The starting design is a nanobody modelled against a TIGR02584 family CRISPR-associated protein from Piscirickettsiaceae, or possibly one domain of it.

Target: MAHVTNKPIKKILFSILGTSPQILTETVYALTQNDPKFIPDEIFVLTTGFGAEQCIRGLFQANGGWFNKLCQIYNLNSIAFSPKHVISIRNDQNEIIQDIRTPEDNRAVANQISRMIRDFTSDPHVDLHVSIAGGRKTMGFYAGYALSMFGRDQDQLSHVLV

Starting nanobody: QVQLVESVGGLVQPGDSLRLSCAASGPYFSTWTFAWFRQVPGKEREFVSHIGFTGYARYADSVEGRFTISRDSAKRTVYLQMNTLAPEDTAAYYCAAETNRLGDPEDPESYDSWGQGTLVTVSS

Computed backbone of the complex, before any changes:
């Protein structure tokens, strides 16, 4: 039996993105405006190699970074989110996939999405919110399928910009 | 090109503590699931502990409360802190990683990378 602790609940936003990193800032803003609010404690992004470059450049670097500005404007200084949380999809040879083009690429994407969701939902002290607003439709399907296999009552999925 | 290298084990007395480390090389550490398994000659590998990329850990019943698995992404290292060691803990200890598979974290078949093992002997 797993060890039960009185650890506080950690709210995780897992965002599957394409090439438009602004969708992440829009998602975070929308979640903070919900009733009840979902203010992430930590954010993870899964995207292609090209998408990761766009995320790092737009969210953290260009003009001081869109995410940094969002946090300053809305006083969200406790969110753990940095370039190390922007995760590039890798194939079976552990090489970064720059763009999803082959059936093998899709299989690697599906496995990686599913593994990350499994690990999040294995932790009883995690409340998971998965966002598919910015990703390709196939990635949204894989995330939905993973939540059907591993999801719990506390886990959420959104596609608010679809 | 994933390589896992365990620290040197040792010979200890009952009740002692020992910390094993597993250094991971390769281009990507932070999303992998890691585990420790152990094996006594003539028996199958036995699950000891696993830790997901979120830091959440699970333990075999025989070690829960005595062993702690942890990970340090900056050092690219996984640890196994073994407290209150008993002769029954004598085994070869193996570090393992699930890098490209999806499986049961307690099943050795779920892990696609393995260290070479390190011997821990608890005197009787």
């Amino acid at each position: 039996m797993a060890h039960v602790t009185n650890k506080p609940i950690k709210k995780i936003l897992f965002s599957i993105l394409g090439t438009s990193p602004q969708i992440l800032t829009e998602t975070v803003y929308a979640l903070t405006q919900n009733d009840p609010k979902f203010i992430p404690d930590e954010i993870f992004v899964l995207t292609t190699g090209f998408g990761a470059e766009q995320c790092i450049r737009g969210l953290f670097q260009a003009n001081g970074g869109w995410f940094n500005k969002l946090c300053q404007i809305y006083n969200l200084n406790s969110i753990a989110f940095s370039p190390k949380h922007v995760i590039s999809i890798r194939n079976d040879q552990n090489e970064i996939i720059q763009d999803i083009r082959t059936p093998e690429d899709n299989r690697a994407v599906a496995n990686q999405i599913s593994r990350m969701i499994r690990d999040f939902t294995s932790d009883p002290h995690v409340d998971l919110h998965v966002s598919i607003a910015g990703g390709r439709k196939t990635m949204g399907f894989y995330a939905g399928y993973a939540l059907s296999m591993f999801g719990r009552d506390q886990d959420q999925l959104s596609h608010v910009l679809v | 090109q994933v390589q896992l290298v365990e620290s040197v084990g040792g010979l200890v007395q009952p009740g002692d503590s020992l910390r094993l480390s597993c250094a991971a090389s390769g281009p990507y550490f932070s999303t992998w699931t890691f585990a420790w398994f152990r094996q006594v000659p003539g028996k199958e590998r036995e699950f000891v502990s696993h830790i997901g990329f979120t830091g959440y850990a699970r333990y075999a019943d025989s070690v829960e409360g005595r062993f702690t698995i942890s990970r340090d992404s900056a050092k690219r290292t996984v640890y196994l802190q073994m407290n209150t060691l008993a002769p029954e803990d004598t085994a070869a200890y193996y570090c393992a990683a699930e890098t490209n598979r999806l499986g049961d974290p307690e099943d050795p078949e779920s892990y696609d990378s393995w260290g070479q093992g390190t011997l821990v002997t608890v005197s009787s």

Residues are numbered sequentially along each chain, without an antibody numbering scheme. The nanobody's CDR3 loop lies along a target helix, around Arg115 and Arg118. CDR2 meets the end of that helix and the loop beyond, while CDR1 reaches across to the target's Ile87 and Arg90.

Every structure and binding outcome here is a computer prediction, with nothing measured. Each mutant is built from the current lead, initially the starting design, and compared with it.

## Position 31

In CDR1, Thr31 rests against the target's Ile87. Does Thr31 to Leu favour binding or disfavour it? Neither, it seems: the prediction hardly moves, so Thr31 stays. Leucine touches the same residue and finds no new partner.

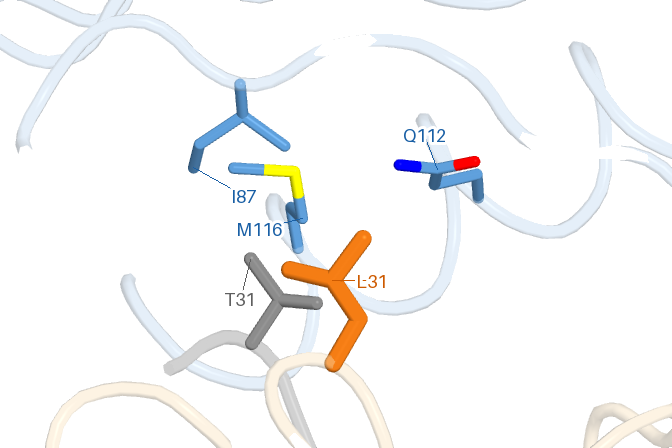
Thr31 to Leu beside target Ile87, Gln112 and Met116, with the old side chain gray, the new one orange and target residues blue. Only one of the repeated predictions is pictured each time, with dashes for its possible hydrogen bonds; only those that persist from model to model count as bonds in the text.

## Positions 31, 54 and 56

Thr31 touches the target's Ile87, Thr54 its Phe120, and Tyr56 its Ser122, Asp123 and Pro124. With Thr31 to Lys, Thr54 to Arg and Tyr56 to Leu, which way would binding move? Sharply downward, most likely. No reliable pose emerges. Charges beside greasy residues may be costly, though no change is isolated.

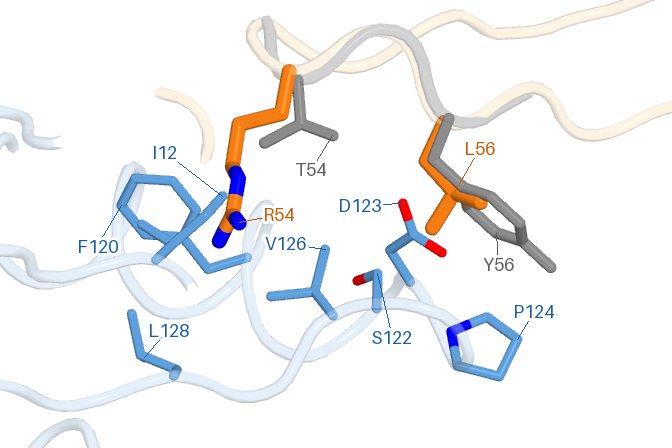
Tyr56 to Leu and Thr54 to Arg, overlaid on the earlier pose near target Phe120, Asp123 and Pro124.

## Positions 53, 56 and 100

Phe53 nestles among the target's Phe44, Met116, Asp119 and Phe120, Tyr56 lies along its Ser122 to Pro124 stretch, and Asn100 touches its Asp92. Would Phe53 to Tyr, Tyr56 to Arg and Asn100 to Asp improve the binder? Probably not; it looks far worse, with no convincing placement. A buried hydroxyl or repulsion from Asp92 could contribute.

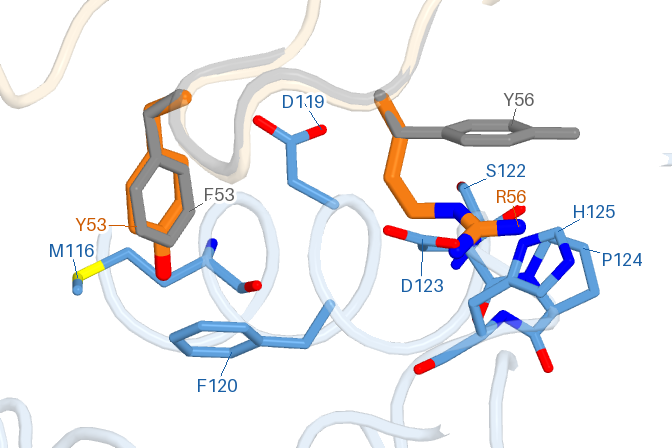
Phe53 to Tyr and Tyr56 to Arg, superimposed on the earlier pose near target Met116, Phe120 and Pro124.

## Positions 101 and 103

In CDR3, Arg101 and Gly103 make backbone hydrogen bonds to the target's Arg115 and Arg118, respectively. How do Arg101 to Tyr and Gly103 to Ser affect binding? They severely erode it in the prediction, leaving the pose uncertain. The loop may need glycine's compactness or flexibility.

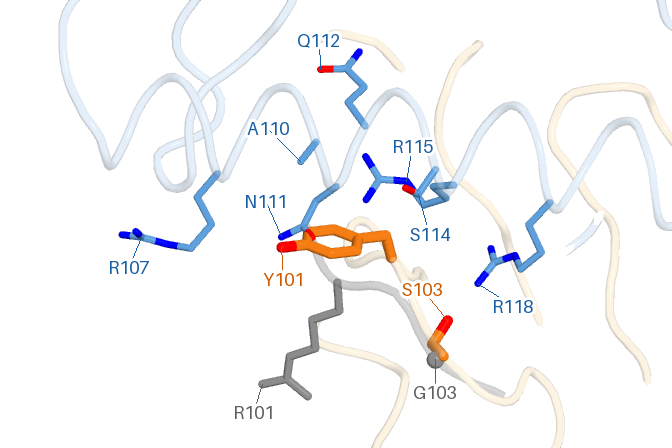
Arg101 to Tyr and Gly103 to Ser, overlaid on the earlier pose near target Arg115 and Arg118.

## Positions 34, 100 and 102

Phe34 has no lasting target contact, Asn100 touches the target's Asp92, and Leu102 lies against its Ser114, Arg115 and Arg118. Do Phe34 to Leu, Asn100 to Lys and Leu102 to Phe favour binding or disfavour it? They are predicted to favour it, and this mutant becomes the current lead.

Lys100 hydrogen-bonds to the backbone of the target's Asp92 and adds backbone hydrogen bonds with its Asn111 and Arg115. Phe102 keeps leucine's partners and also reaches the target's Asn111, Met149 and Phe150, while the binder's Pro105 now meets Arg118. Leu34 makes no steady contact. A better-filled hydrophobic patch and a positive charge near an aspartate are both plausible reasons, but the credit cannot be divided.

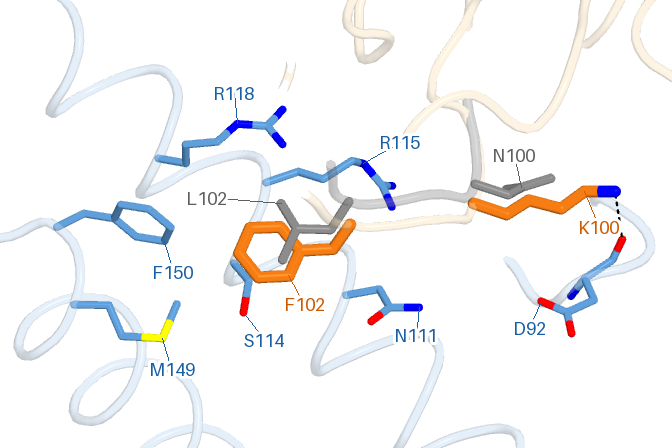
Leu102 to Phe and Asn100 to Lys among target Asp92, Asn111, Arg115, Met149 and Phe150.

## Positions 52, 58 and 101

Gly52 grazes the target's Asp119, Arg58 touches its Met1, and Arg101 has a backbone hydrogen bond to its Arg115. If the current lead takes Gly52 to Glu, Arg58 to Met and Arg101 to Lys, where does binding go? Far down, most likely, and no dependable pose appears. Glutamate might crowd and repel Asp119.

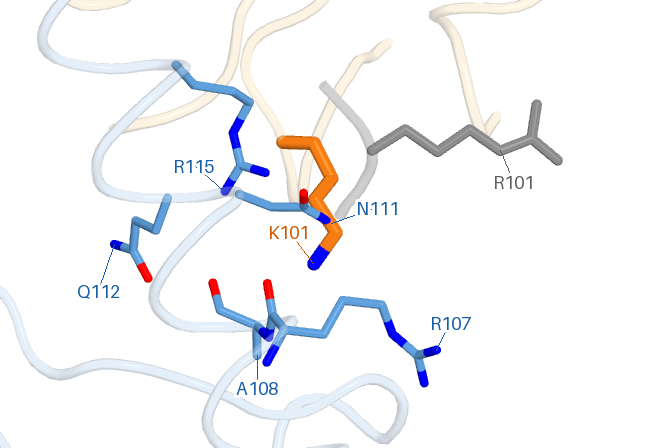
Arg101 to Lys, placed on the earlier pose near target Asn111, Gln112 and Arg115.

## Positions 54, 102 and 103

Thr54 touches the target's Phe120, Phe102 spans its helix and the Met149 and Phe150 patch, and Gly103 bonds through its backbone to the target's Arg118. Would Thr54 to Leu, Phe102 to Tyr and Gly103 to Asp make a better binder? Probably not; it looks much worse, and its placement is doubtful. Extra bulk or polarity may suit this part of CDR3 poorly.

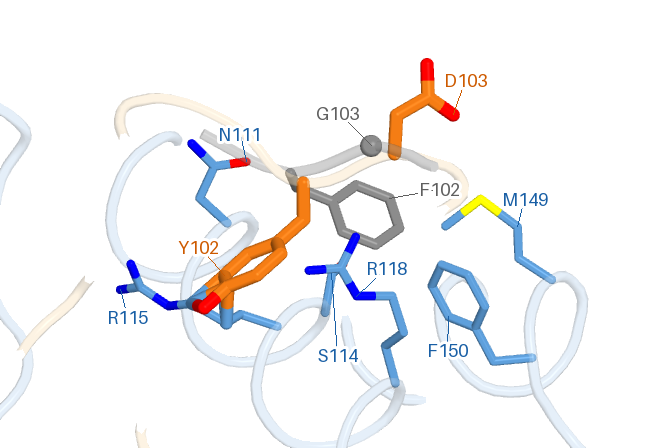
Phe102 to Tyr and Gly103 to Asp near target Arg118, Met149 and Phe150.

## Positions 59 and 98

Tyr59 makes no steady target contact, whereas Glu98 touches the target's Arg115 and forms a salt bridge with its Arg118. What do Tyr59 to Ile and Glu98 to Leu do to binding? They greatly weaken predicted binding, with no trustworthy pose. Leucine cannot make the salt bridge, a likely cost.

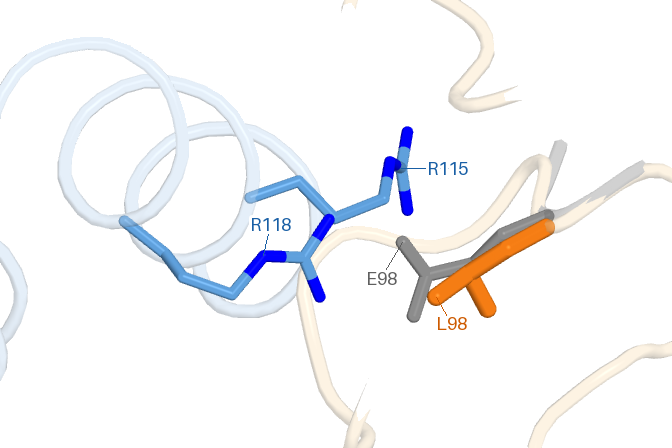
Glu98 to Leu, overlaid on the earlier pose beside target Arg115 and Arg118.

## Position 102

Phe102 lies between the target's helix and its Met149 and Phe150. Does Phe102 to Asp help or hurt? It is predicted to hurt badly, and no clear pose survives. Despite the nearby arginines, this spot appears to want a hydrophobic side chain more than a negative charge.

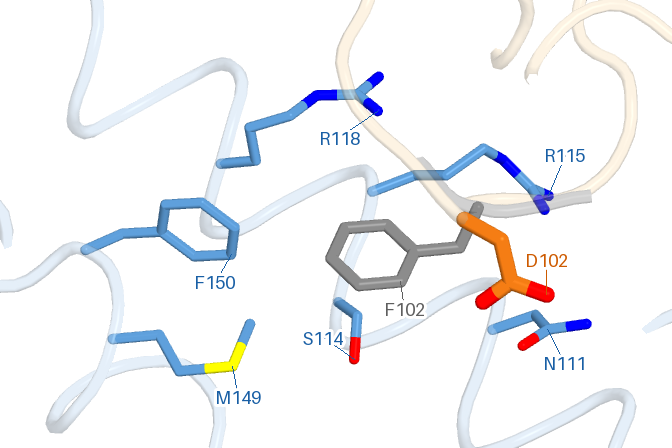
Phe102 to Asp, superimposed on the earlier pose near target Arg115, Arg118, Met149 and Phe150.

## Position 58

In CDR2, Arg58 leans on the target's Met1. With Arg58 to Thr, which way would binding move? Downward, most likely. Threonine makes no lasting contact, probably because it is too short. The binder's Tyr28 gains a hydrogen bond to the backbone of the target's Ser88, apparently without compensating.

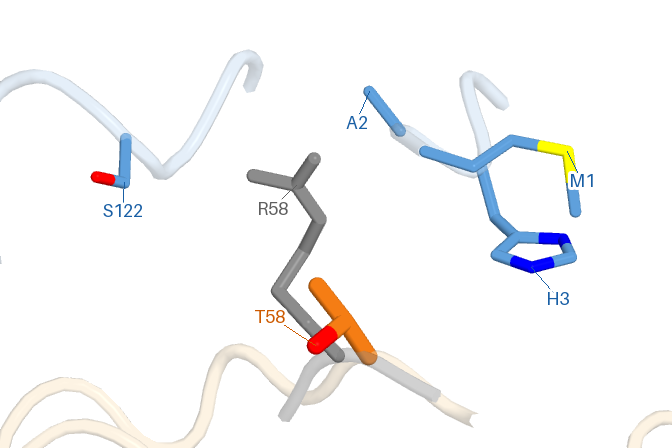
Arg58 to Thr near target Met1, Ala2, His3 and Ser122.

## Positions 53, 57 and 99

Phe53 sits among the target's Phe44, Met116 and Phe120, with a backbone hydrogen bond to its Asp119. Ala57 has no steady contact, and Thr99 has a backbone hydrogen bond to the target's Arg115. Would Phe53 to Trp, Ala57 to Thr and Thr99 to Val improve the binder? Probably not; it looks far worse and has no convincing pose. Tryptophan may overfill the pocket.

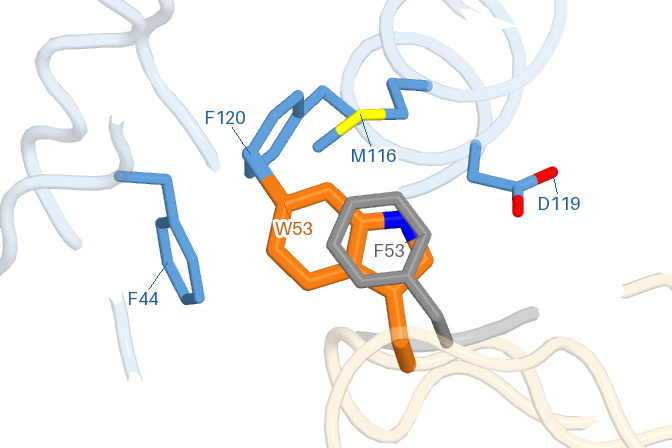
Phe53 to Trp among target Phe44, Met116, Asp119 and Phe120.

## Positions 99, 106 and 110

Thr99 has its backbone hydrogen bond to the target's Arg115, Glu106 has no stable contact, and Ser110 just brushes the target's Arg118. How do Thr99 to Ala, Glu106 to His and Ser110 to Gly change binding? Predicted binding drops steeply, and the pose becomes unreliable. The contacts offer little explanation, though CDR3 may lose its shape.

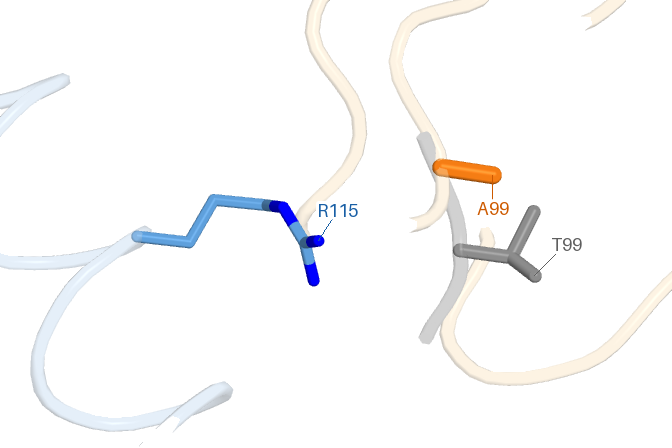
Thr99 to Ala beside target Arg115.

## Position 58 again

Arg58 still rests on the target's Met1. Does Arg58 to Tyr favour binding or disfavour it? The prediction favours it, and this mutant becomes the current lead.

Tyr58 hydrogen-bonds to the backbone of the target's Ser122. The binder's Tyr56 trades Ser122 for the target's His125, and Lys100 loses its hydrogen bond to the target's Asp92. Tyrosine's rigid ring probably delivers a hydroxyl where threonine cannot reach and flexible arginine does not settle.

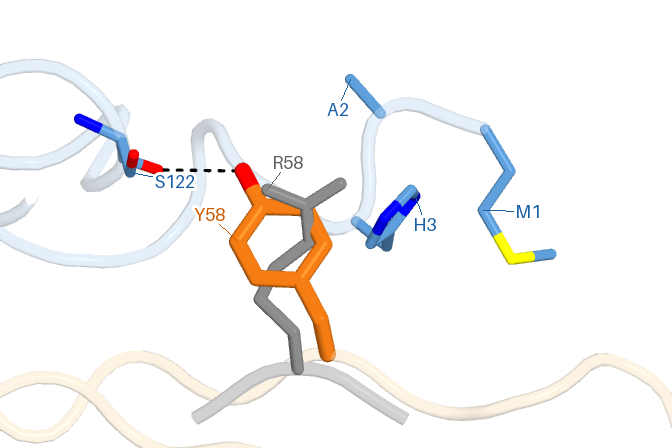
Arg58 to Tyr near target Met1 and Ser122.

## Positions 98, 101 and 102

Glu98 pairs with the target's Arg118, Arg101 has a backbone hydrogen bond to its Arg115, and Phe102 touches both arginines and its Phe150. Given Glu98 to Arg, Arg101 to Phe and Phe102 to Tyr, where would binding go? Steeply downward, most likely, with no credible pose. Reversing a charge beside the target's arginines is an obvious suspect, though it is not tested alone.

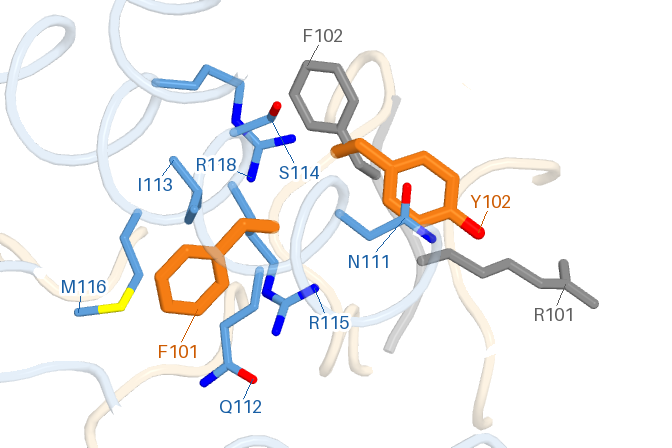
Phe102 to Tyr and Arg101 to Phe, overlaid on the earlier pose near target Asn111, Arg115 and Arg118.

## Positions 31 and 101

Thr31 touches the target's Ile87, and Arg101 keeps its backbone hydrogen bond to the target's Arg115. Would Thr31 to Ile and Arg101 to Lys make the binder better? Probably, yes, and both join the current lead.

The partners stay the same, so contacts do not explain the gain. Isoleucine, branched like threonine but greasier, may fit Ile87 in a way leucine does not, though either change could be responsible. Lys101 also appeared in the much poorer mutant with Glu52 and Met58, which now casts suspicion on those two.

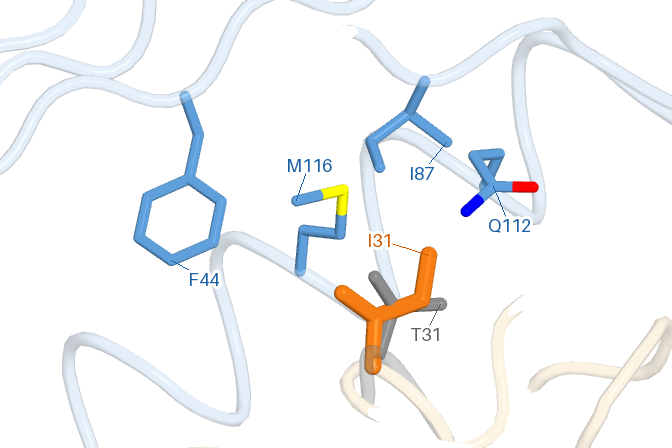
Thr31 to Ile near target Phe44, Ile87, Gln112 and Met116.

## Position 28

In CDR1, Tyr28 lies against the target's Ile87 and Arg90 and hydrogen-bonds to its Ser88 backbone. What does Tyr28 to Lys do to binding? It is predicted to erode it heavily. The nanobody adopts a different pose, with Lys28 forming a salt bridge to the target's Asp92. The ring and hydroxyl seem to provide an anchor that this charge pair cannot replace.

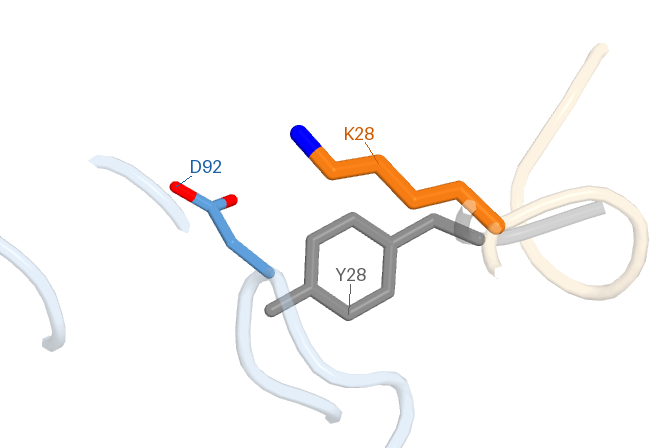
Tyr28 to Lys near target Asp92, with the old binder overlaid on the new pose.

## Position 98

Glu98 touches the target's Arg115 and forms a salt bridge with its Arg118. Does Glu98 to Tyr favour binding or disfavour it? The prediction strongly disfavours it.

Tyr98 touches both arginines and hydrogen-bonds to Arg118, but lacks the charge. The binder's Thr54 gains the target's Val126, yet Thr33 loses its hydrogen bond to Arg118, and Phe53 loses its contact with the target's Phe44 and its backbone bond to Asp119. Together with the leucine and arginine mutants, this suggests the negative charge matters.

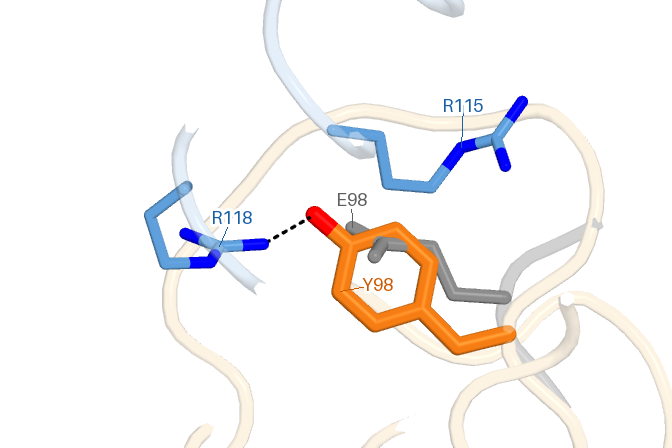
Glu98 to Tyr beside target Arg115 and Arg118.

## The final design

The best design carries Thr31 to Ile, Phe34 to Leu, Arg58 to Tyr, Asn100 to Lys, Arg101 to Lys and Leu102 to Phe. It is predicted to bind far better than the start, with a confidently modelled interface.

Final nanobody: QVQLVESVGGLVQPGDSLRLSCAASGPYFSIWTLAWFRQVPGKEREFVSHIGFTGYAYYADSVEGRFTISRDSAKRTVYLQMNTLAPEDTAAYYCAAETKKFGDPEDPESYDSWGQGTLVTVSS

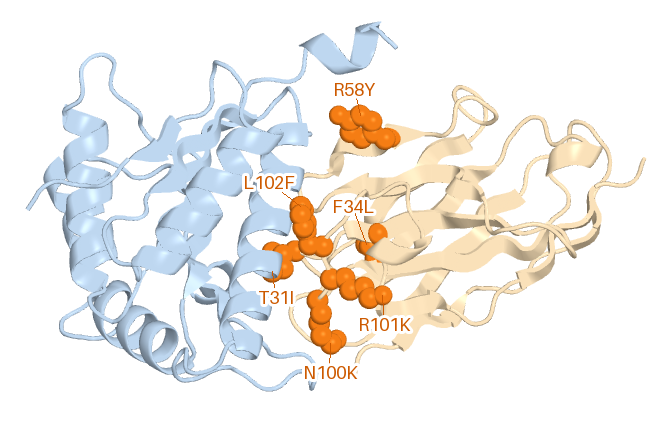
The whole final complex, with the target pale blue, the binder pale orange and side chains that differ from the start as orange spheres.

## What this target wants

The predictions favour a binder built around the target's helix. Glu98 supplies a negative charge for the target's Arg118, and Thr33 hydrogen-bonds to its Arg118 and Asp119. Binder residues 99, 100, 101 and 103 add backbone hydrogen bonds, with lysines at 100 and 101 and glycine at 103 in the best design.

Aromatic rings appear to secure the rest. Phe102 reaches the target's Met149 and Phe150, Phe53 fills the pocket by its Phe44, Met116 and Phe120, and Tyr28 and Tyr58 hydrogen-bond to its backbone at Ser88 and Ser122. Position 31 accepts a hydrophobic side chain against the target's Ile87.

Changes tested alone argue against aspartate at 102, lysine at 28, tyrosine at 98 and threonine at 58. Larger residues at 52, 53 and 103, and tyrosine at 102, also look risky, though that evidence comes only from mutants with several changes.